The target is a bacterial YgiT-type zinc finger domain-containing protein.

Target sequence: MKCSACQNNMVMKKGTIDLRISEKLCFVRNVSYEECHVCGERVLSPKVSQNIFERIKTRQFIEETVKIPVLDCA

Starting nanobody, numbered sequentially along the chain: QVQLVESGGGLVQAGDSLTLSCAASGRFFSIFIMGWFRQHPGKEREFVASISSNGRRTYYADSVKGRFTISRDDVKNMVYLQMNSLKPEDTAVYYCAAGLFYSGRMTEEYYLYWGQGTQVTVSS

In silico complex, binder last:
């Protein structure tokens, strides 16, 4: 499809995307999406995004502990 | 599931301004891309404006650029459409819509939840 932001062609990719829900970070691995090679915009099909959202709402996920570097500019 | 309720429509004169509001219910407002669509009599619904979930990106149909401004308030779960310099061709039923993350922002197929619409009529 064409990118909504810049009208360039998008390319199918498979990989990891991230979501922020109520200040919590969620990673979705092995998801198919389209990405604009010019601006980097990513688009999921409505079917894929609905499936992900249902799995989040029904708590069909695992939780992992990761170490994240933190910089405090206070 | 989210429910959307539009308000602020009405009859105005050409050149007037009007602000539409959309109240959203539900726990997940902050993840939705929000949009406004409109339907002229006898025509298919068309895209008007959209705003990203974090509020930092906005998109407008060419016919409304420079006249309309979309905004959101995630504390109040509200979406607004400020419509300035209204023209008779802006007459339509305006719909608020919500889409999930990573959606194509200008195509109604990516918007899953819709309000009932609010009528805007602009007389000459």

All structures and effects on binding described here were computed, not measured at the bench.

## Round 1: Positions 32, 101 and 112

The starting nanobody, the first parent, received Phe32Tyr, Phe101Tyr and Leu112Val. Its Phe32 had rested on target Phe53, Leu112 on target Gln50, and Phe101 among target Leu19, Leu44, Ser49, Ile52 and Phe53. Predicted affinity fell sharply, and no reliable pose emerged. The added hydroxyls may have suited this greasy surface poorly, but no single change could be blamed.

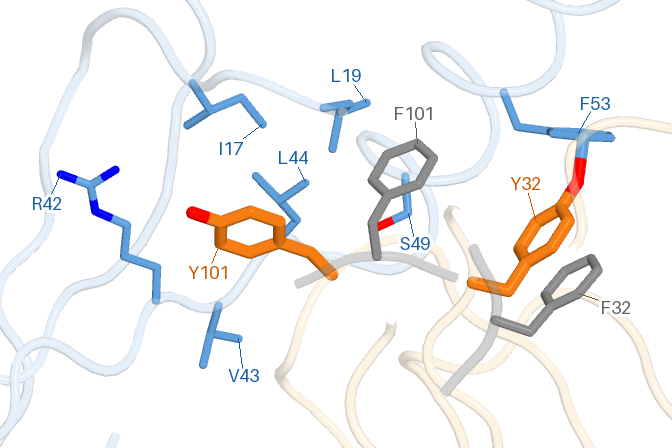
Phe101Tyr and Phe32Tyr, old side chains gray and new ones orange, with target residues including Leu19, Leu44 and Phe53 in blue. In every panel, a dashed line is a polar contact in that particular model; the description keeps to bonds found in a majority of the models.

## Round 2: Positions 28, 101 and 106

Next came Phe28Tyr, Phe101Asn and Met106Arg. Phe28 had touched target Ile21, Phe53 and Lys57, Phe101 its largely hydrophobic patch, and Met106 target Ser4. The combination greatly helped predicted binding and became the parent.

Tyr28 kept the old contacts and added target Ile56, Asn101 hydrogen-bonded to the backbone of target Leu44, and Arg106 had no consistent partner. Binder Ser30 gained a hydrogen bond to the target's Arg20 backbone, while binder Tyr102 lost its backbone bond to Leu44. The loops seemed to have resettled, and the credit could not be divided.

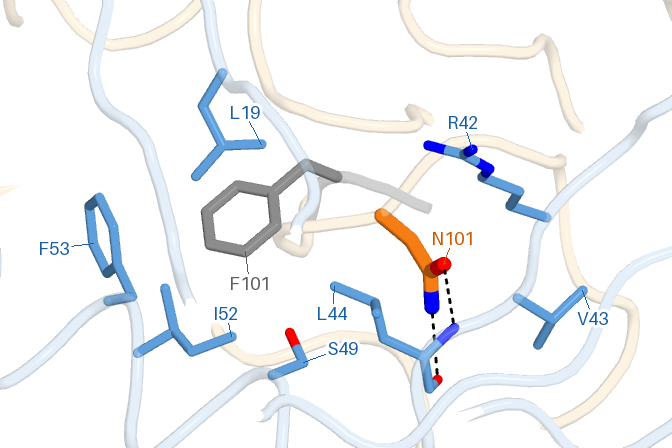
Phe101Asn with target Leu19, Val43, Leu44 and Phe53.

## Round 3: Position 28

Tyr28Val removed the CDR1 ring lying against target Ile21, Phe53, Ile56 and Lys57. The variant was predicted to bind far less strongly and could not be placed with confidence. Valine was probably too short to span these strand and helix residues.

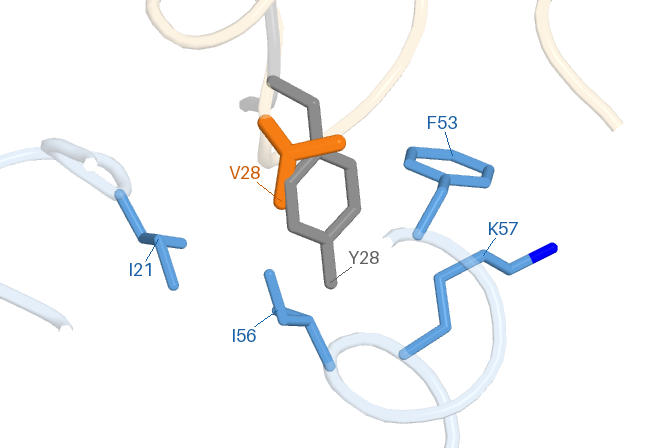
Tyr28Val with target Ile21, Phe53, Ile56 and Lys57.

## Round 4: Position 101

Asn101Met replaced the CDR3 amide bonded to the backbone of target Leu44. This binder badly underperformed the parent in the predictions, with no dependable pose. Methionine cannot reproduce the amide's hydrogen bonding, which may have mattered more than extra hydrophobic surface.

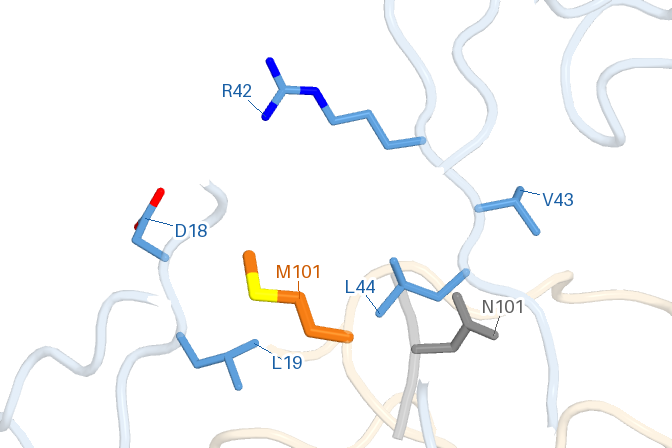
Asn101Met beside target Leu19, Val43 and Leu44.

## Round 5: Position 31

Ile31Trp enlarged a CDR1 side chain nestled against target Leu19, Ile21 and Phe53. Following this change, computed binding was much weaker and the binder's placement uncertain. The indole was plausibly too bulky for a space that fitted isoleucine.

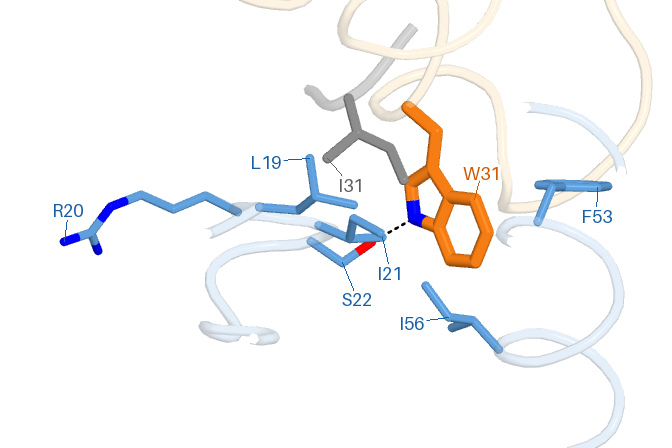
Ile31Trp among target Leu19, Ile21 and Phe53.

## Round 6: Position 105

Arg105Trp altered a CDR3 residue that, in this parent, leaned on target Val43. Introducing it lowered predicted affinity steeply and left no convincing complex. A rigid ring presumably could not stand in for a flexible, charged chain near target Glu41.

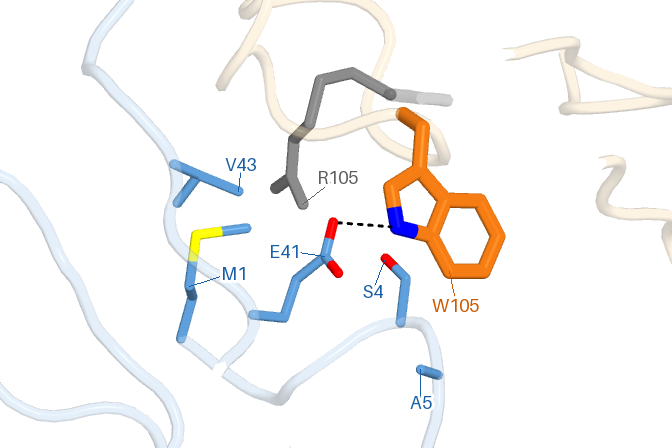
Arg105Trp near target Ser4, Glu41 and Val43.

## Round 7: Position 27

Arg27Lys changed a CDR1 residue lying near the like charge of target Arg59. Predicted affinity was essentially unmoved, and the parent stayed. The Lys27 backbone hydrogen-bonded to target Ser22, while elsewhere one hydrogen bond formed and another broke. Keeping the positive charge probably left the electrostatics much the same.

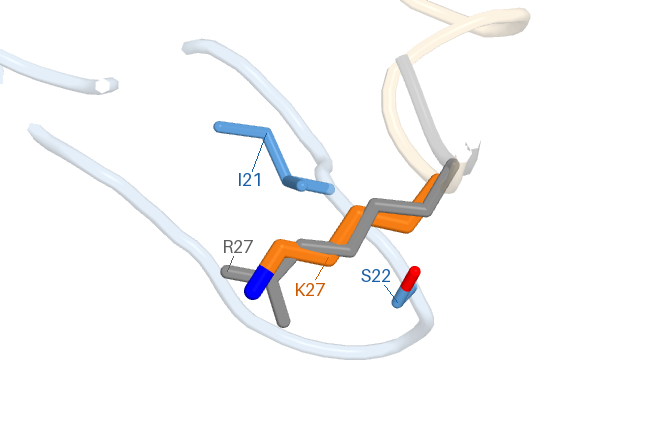
Arg27Lys beside target Ile21 and Ser22.

## Round 8: Position 112

Leu112His replaced a CDR3 leucine that touched target Gln50. It helped predicted binding and was carried forward into the new parent. His112 lay against both Ser49 and Gln50 of the target helix, although binder Leu100 stopped packing against Ser49. An imidazole likely suited these polar neighbours better than a hydrocarbon.

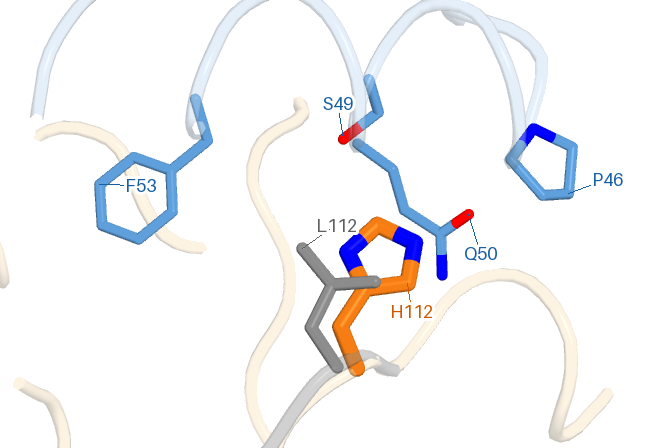
Leu112His with target Pro46, Ser49, Gln50 and Phe53.

## Round 9: Positions 30, 101 and 110

Ser30Gly, Asn101Phe and Tyr110Ala came together. Ser30 and Asn101 had bonded to the target backbone at Arg20 and Leu44 respectively, and Tyr110 had covered target Val43, Ser45 and Pro46. The variant was predicted to bind far less strongly, with no trustworthy pose. Losing polar anchors and an aromatic contact at once was a plausible cause, though their shares were unknown.

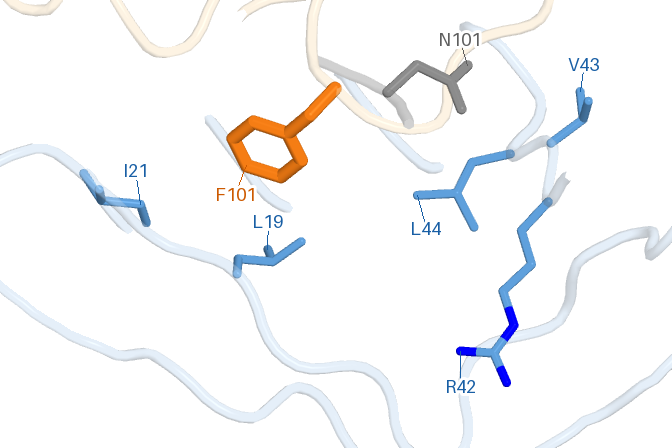
Asn101Phe with target Leu19, Val43 and Leu44.

## Round 10: Position 110

Tyr110Gln alone took the CDR3 ring off target Val43, Ser45 and Pro46. This binder fell far short of the parent in predicted binding, and its orientation was unresolved. Glutamine can still hydrogen-bond, so the ring's broad packing face was probably what mattered.

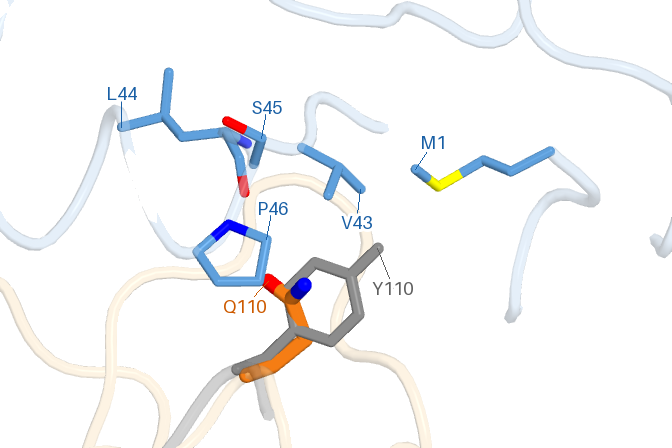
Tyr110Gln, laid onto the parent's pose, with target Val43, Ser45 and Pro46.

## Round 11: Position 28

Tyr28Trp enlarged the ring that contacted target Ile21, Phe53, Ile56 and Lys57. Afterwards, modelled binding was about as strong as before, and tyrosine was retained. Trp28 touched the same residues, suggesting that the site accepted a larger aromatic and did not require the hydroxyl.

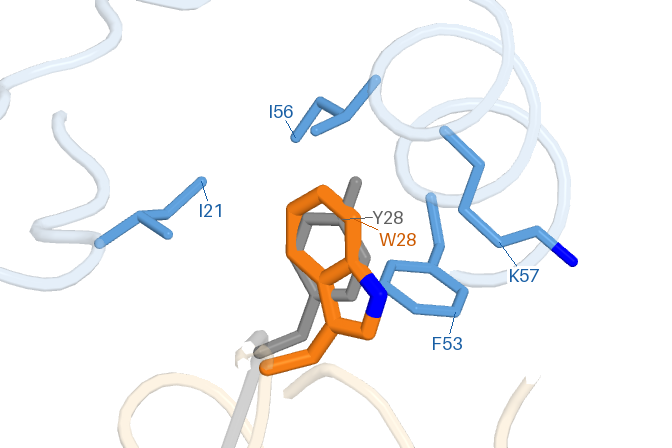
Tyr28Trp against target Ile21, Phe53, Ile56 and Lys57.

## Round 12: Position 28

Tyr28Ser swapped the ring on that same patch for a small polar group. Introducing it cut predicted affinity severely. Ser28 made only a backbone hydrogen bond to target Ser22, and binder Ser30, Tyr102 and Tyr113 lost their hydrogen bonds to target Arg20, Asp18 and Lys57. The ring had apparently helped to seat CDR3 as well as CDR1.

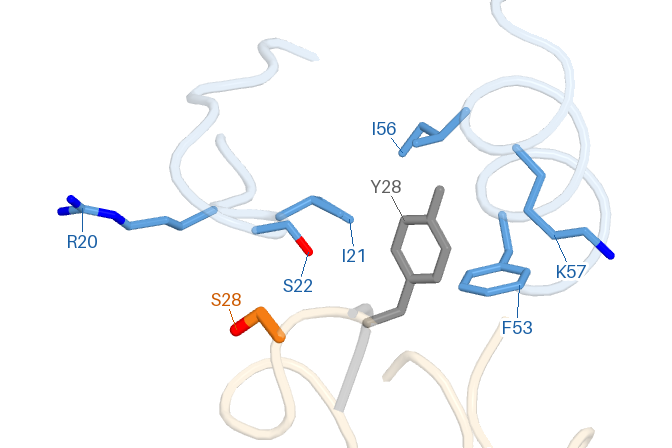
Tyr28Ser with target Ile21, Ser22, Phe53 and Lys57.

## Round 13: Positions 31, 59 and 105

This round combined Ile31Thr, Tyr59Trp and Arg105Ala. Ile31 had touched target Leu19, Ile21 and Phe53, and binder Tyr59 had lain on target Ser4 and Ala5 while hydrogen-bonding to Glu41. Arg105 by now bonded to target Ser4 and the Lys2 backbone, besides touching Val43. Relative to the parent, predicted affinity was lower.

Thr31 kept Ile21 and gained a bond to the target's Ser22 backbone, Trp59 kept only Ser4, and Ala105 made no lasting contact. Thinner packing and lost hydrogen bonds could each have contributed.

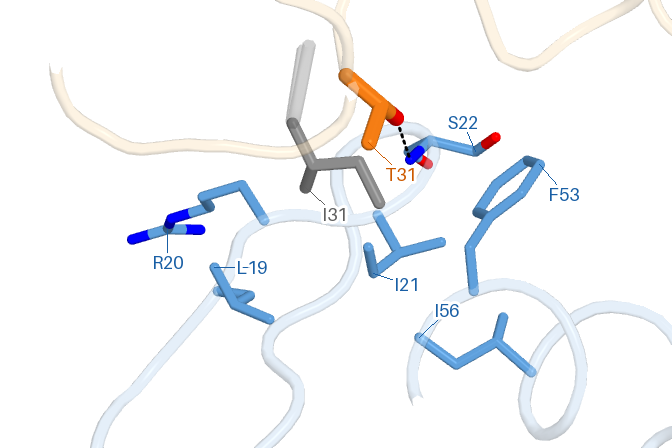
Ile31Thr with target Leu19, Ile21, Ser22 and Phe53.

## Round 14: Positions 27, 28 and 100

Arg27Phe, Tyr28Glu and Leu100Asn were made together. Arg27 had only grazed target Ile21 and Ser22, Tyr28 had covered its usual patch, and Leu100 had rested on target Leu19 and Phe53. The set hurt predicted binding badly and yielded no well-defined complex. Putting polar groups against hydrophobic surface was a likely cause, although none of these changes was tested alone.

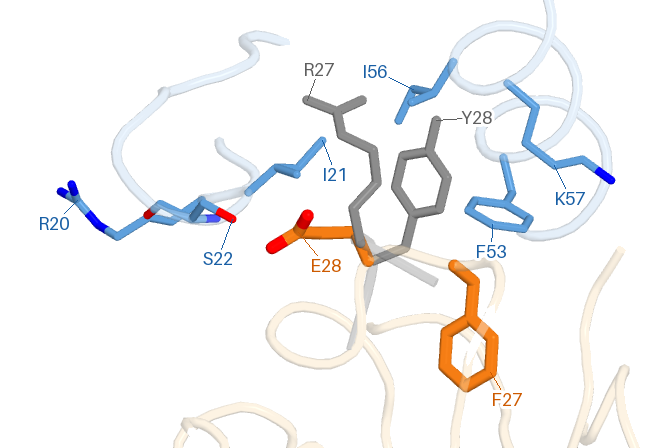
Tyr28Glu and Arg27Phe, laid onto the parent's pose, with target Ile21, Ser22, Phe53 and Lys57.

## Round 15: Position 100

Leu100Gly stripped the side chain from a CDR3 residue that touched target Leu19 and Phe53 and bonded through its backbone to target Ser49. The variant was expected to bind far more weakly, and no firm pose was found. Glycine probably left a hydrophobic gap and may also have loosened the loop.

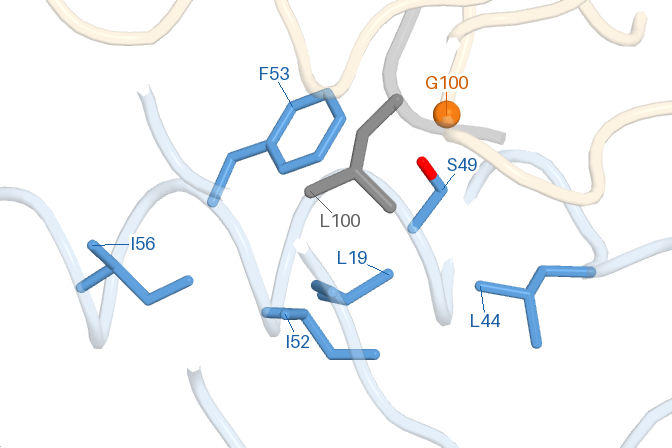
Leu100Gly with target Leu19, Ser49 and Phe53.

## Round 16: Position 57

Arg57Lys changed a CDR2 residue that lay against target Ala5 and Cys39 and formed a salt bridge with Glu41. This binder roughly matched the parent in predicted binding and was not kept. Lys57 lost the packing but preserved the salt bridge, suggesting that charge mattered more than shape.

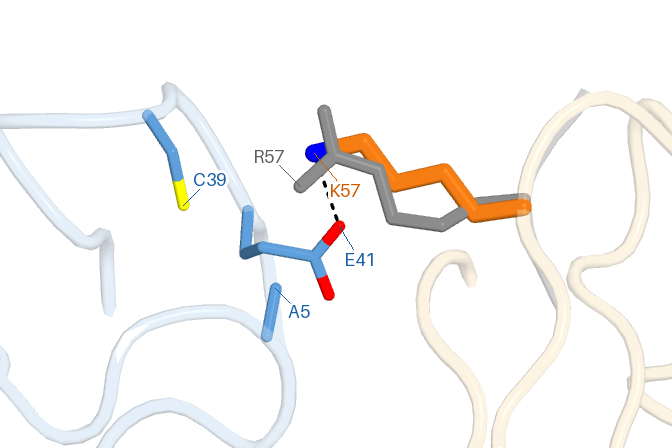
Arg57Lys with target Ala5, Cys39 and Glu41.

## The final design and what the target favored

The best design came from round 8 and carried Phe28Tyr, Phe101Asn, Met106Arg and Leu112His. It was predicted to bind far better than the starting nanobody, with moderate confidence in the modelled interface.

Final sequence: QVQLVESGGGLVQAGDSLTLSCAASGRYFSIFIMGWFRQHPGKEREFVASISSNGRRTYYADSVKGRFTISRDDVKNMVYLQMNSLKPEDTAVYYCAAGLNYSGRRTEEYYHYWGQGTQVTVSS

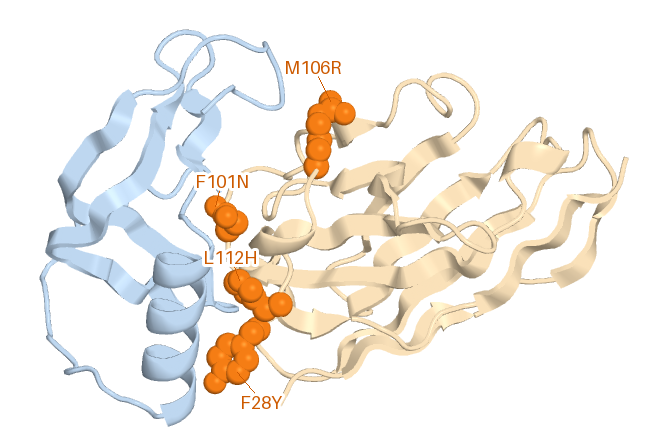
The final complex, with the target pale blue, the binder pale orange and side chains that differ from the start as orange spheres.

The predictions favored hydrophobic cover for the target's Leu19, Ile21, Phe53 and Ile56, supplied by a large aromatic at binder position 28, isoleucine at 31 and leucine at 100. Along target Val43 to Pro46, they favored the ring of Tyr110 and the backbone-bonding amide of Asn101. The polar margins suited histidine at 112 beside target Ser49 and Gln50, either arginine or lysine at 57 opposite target Glu41, and arginine over tryptophan at 105.

They argued against small side chains at 28, tryptophan at 31, glycine at 100, methionine at 101 and loss of the ring at 110. Extra bulk alone brought no predicted gain.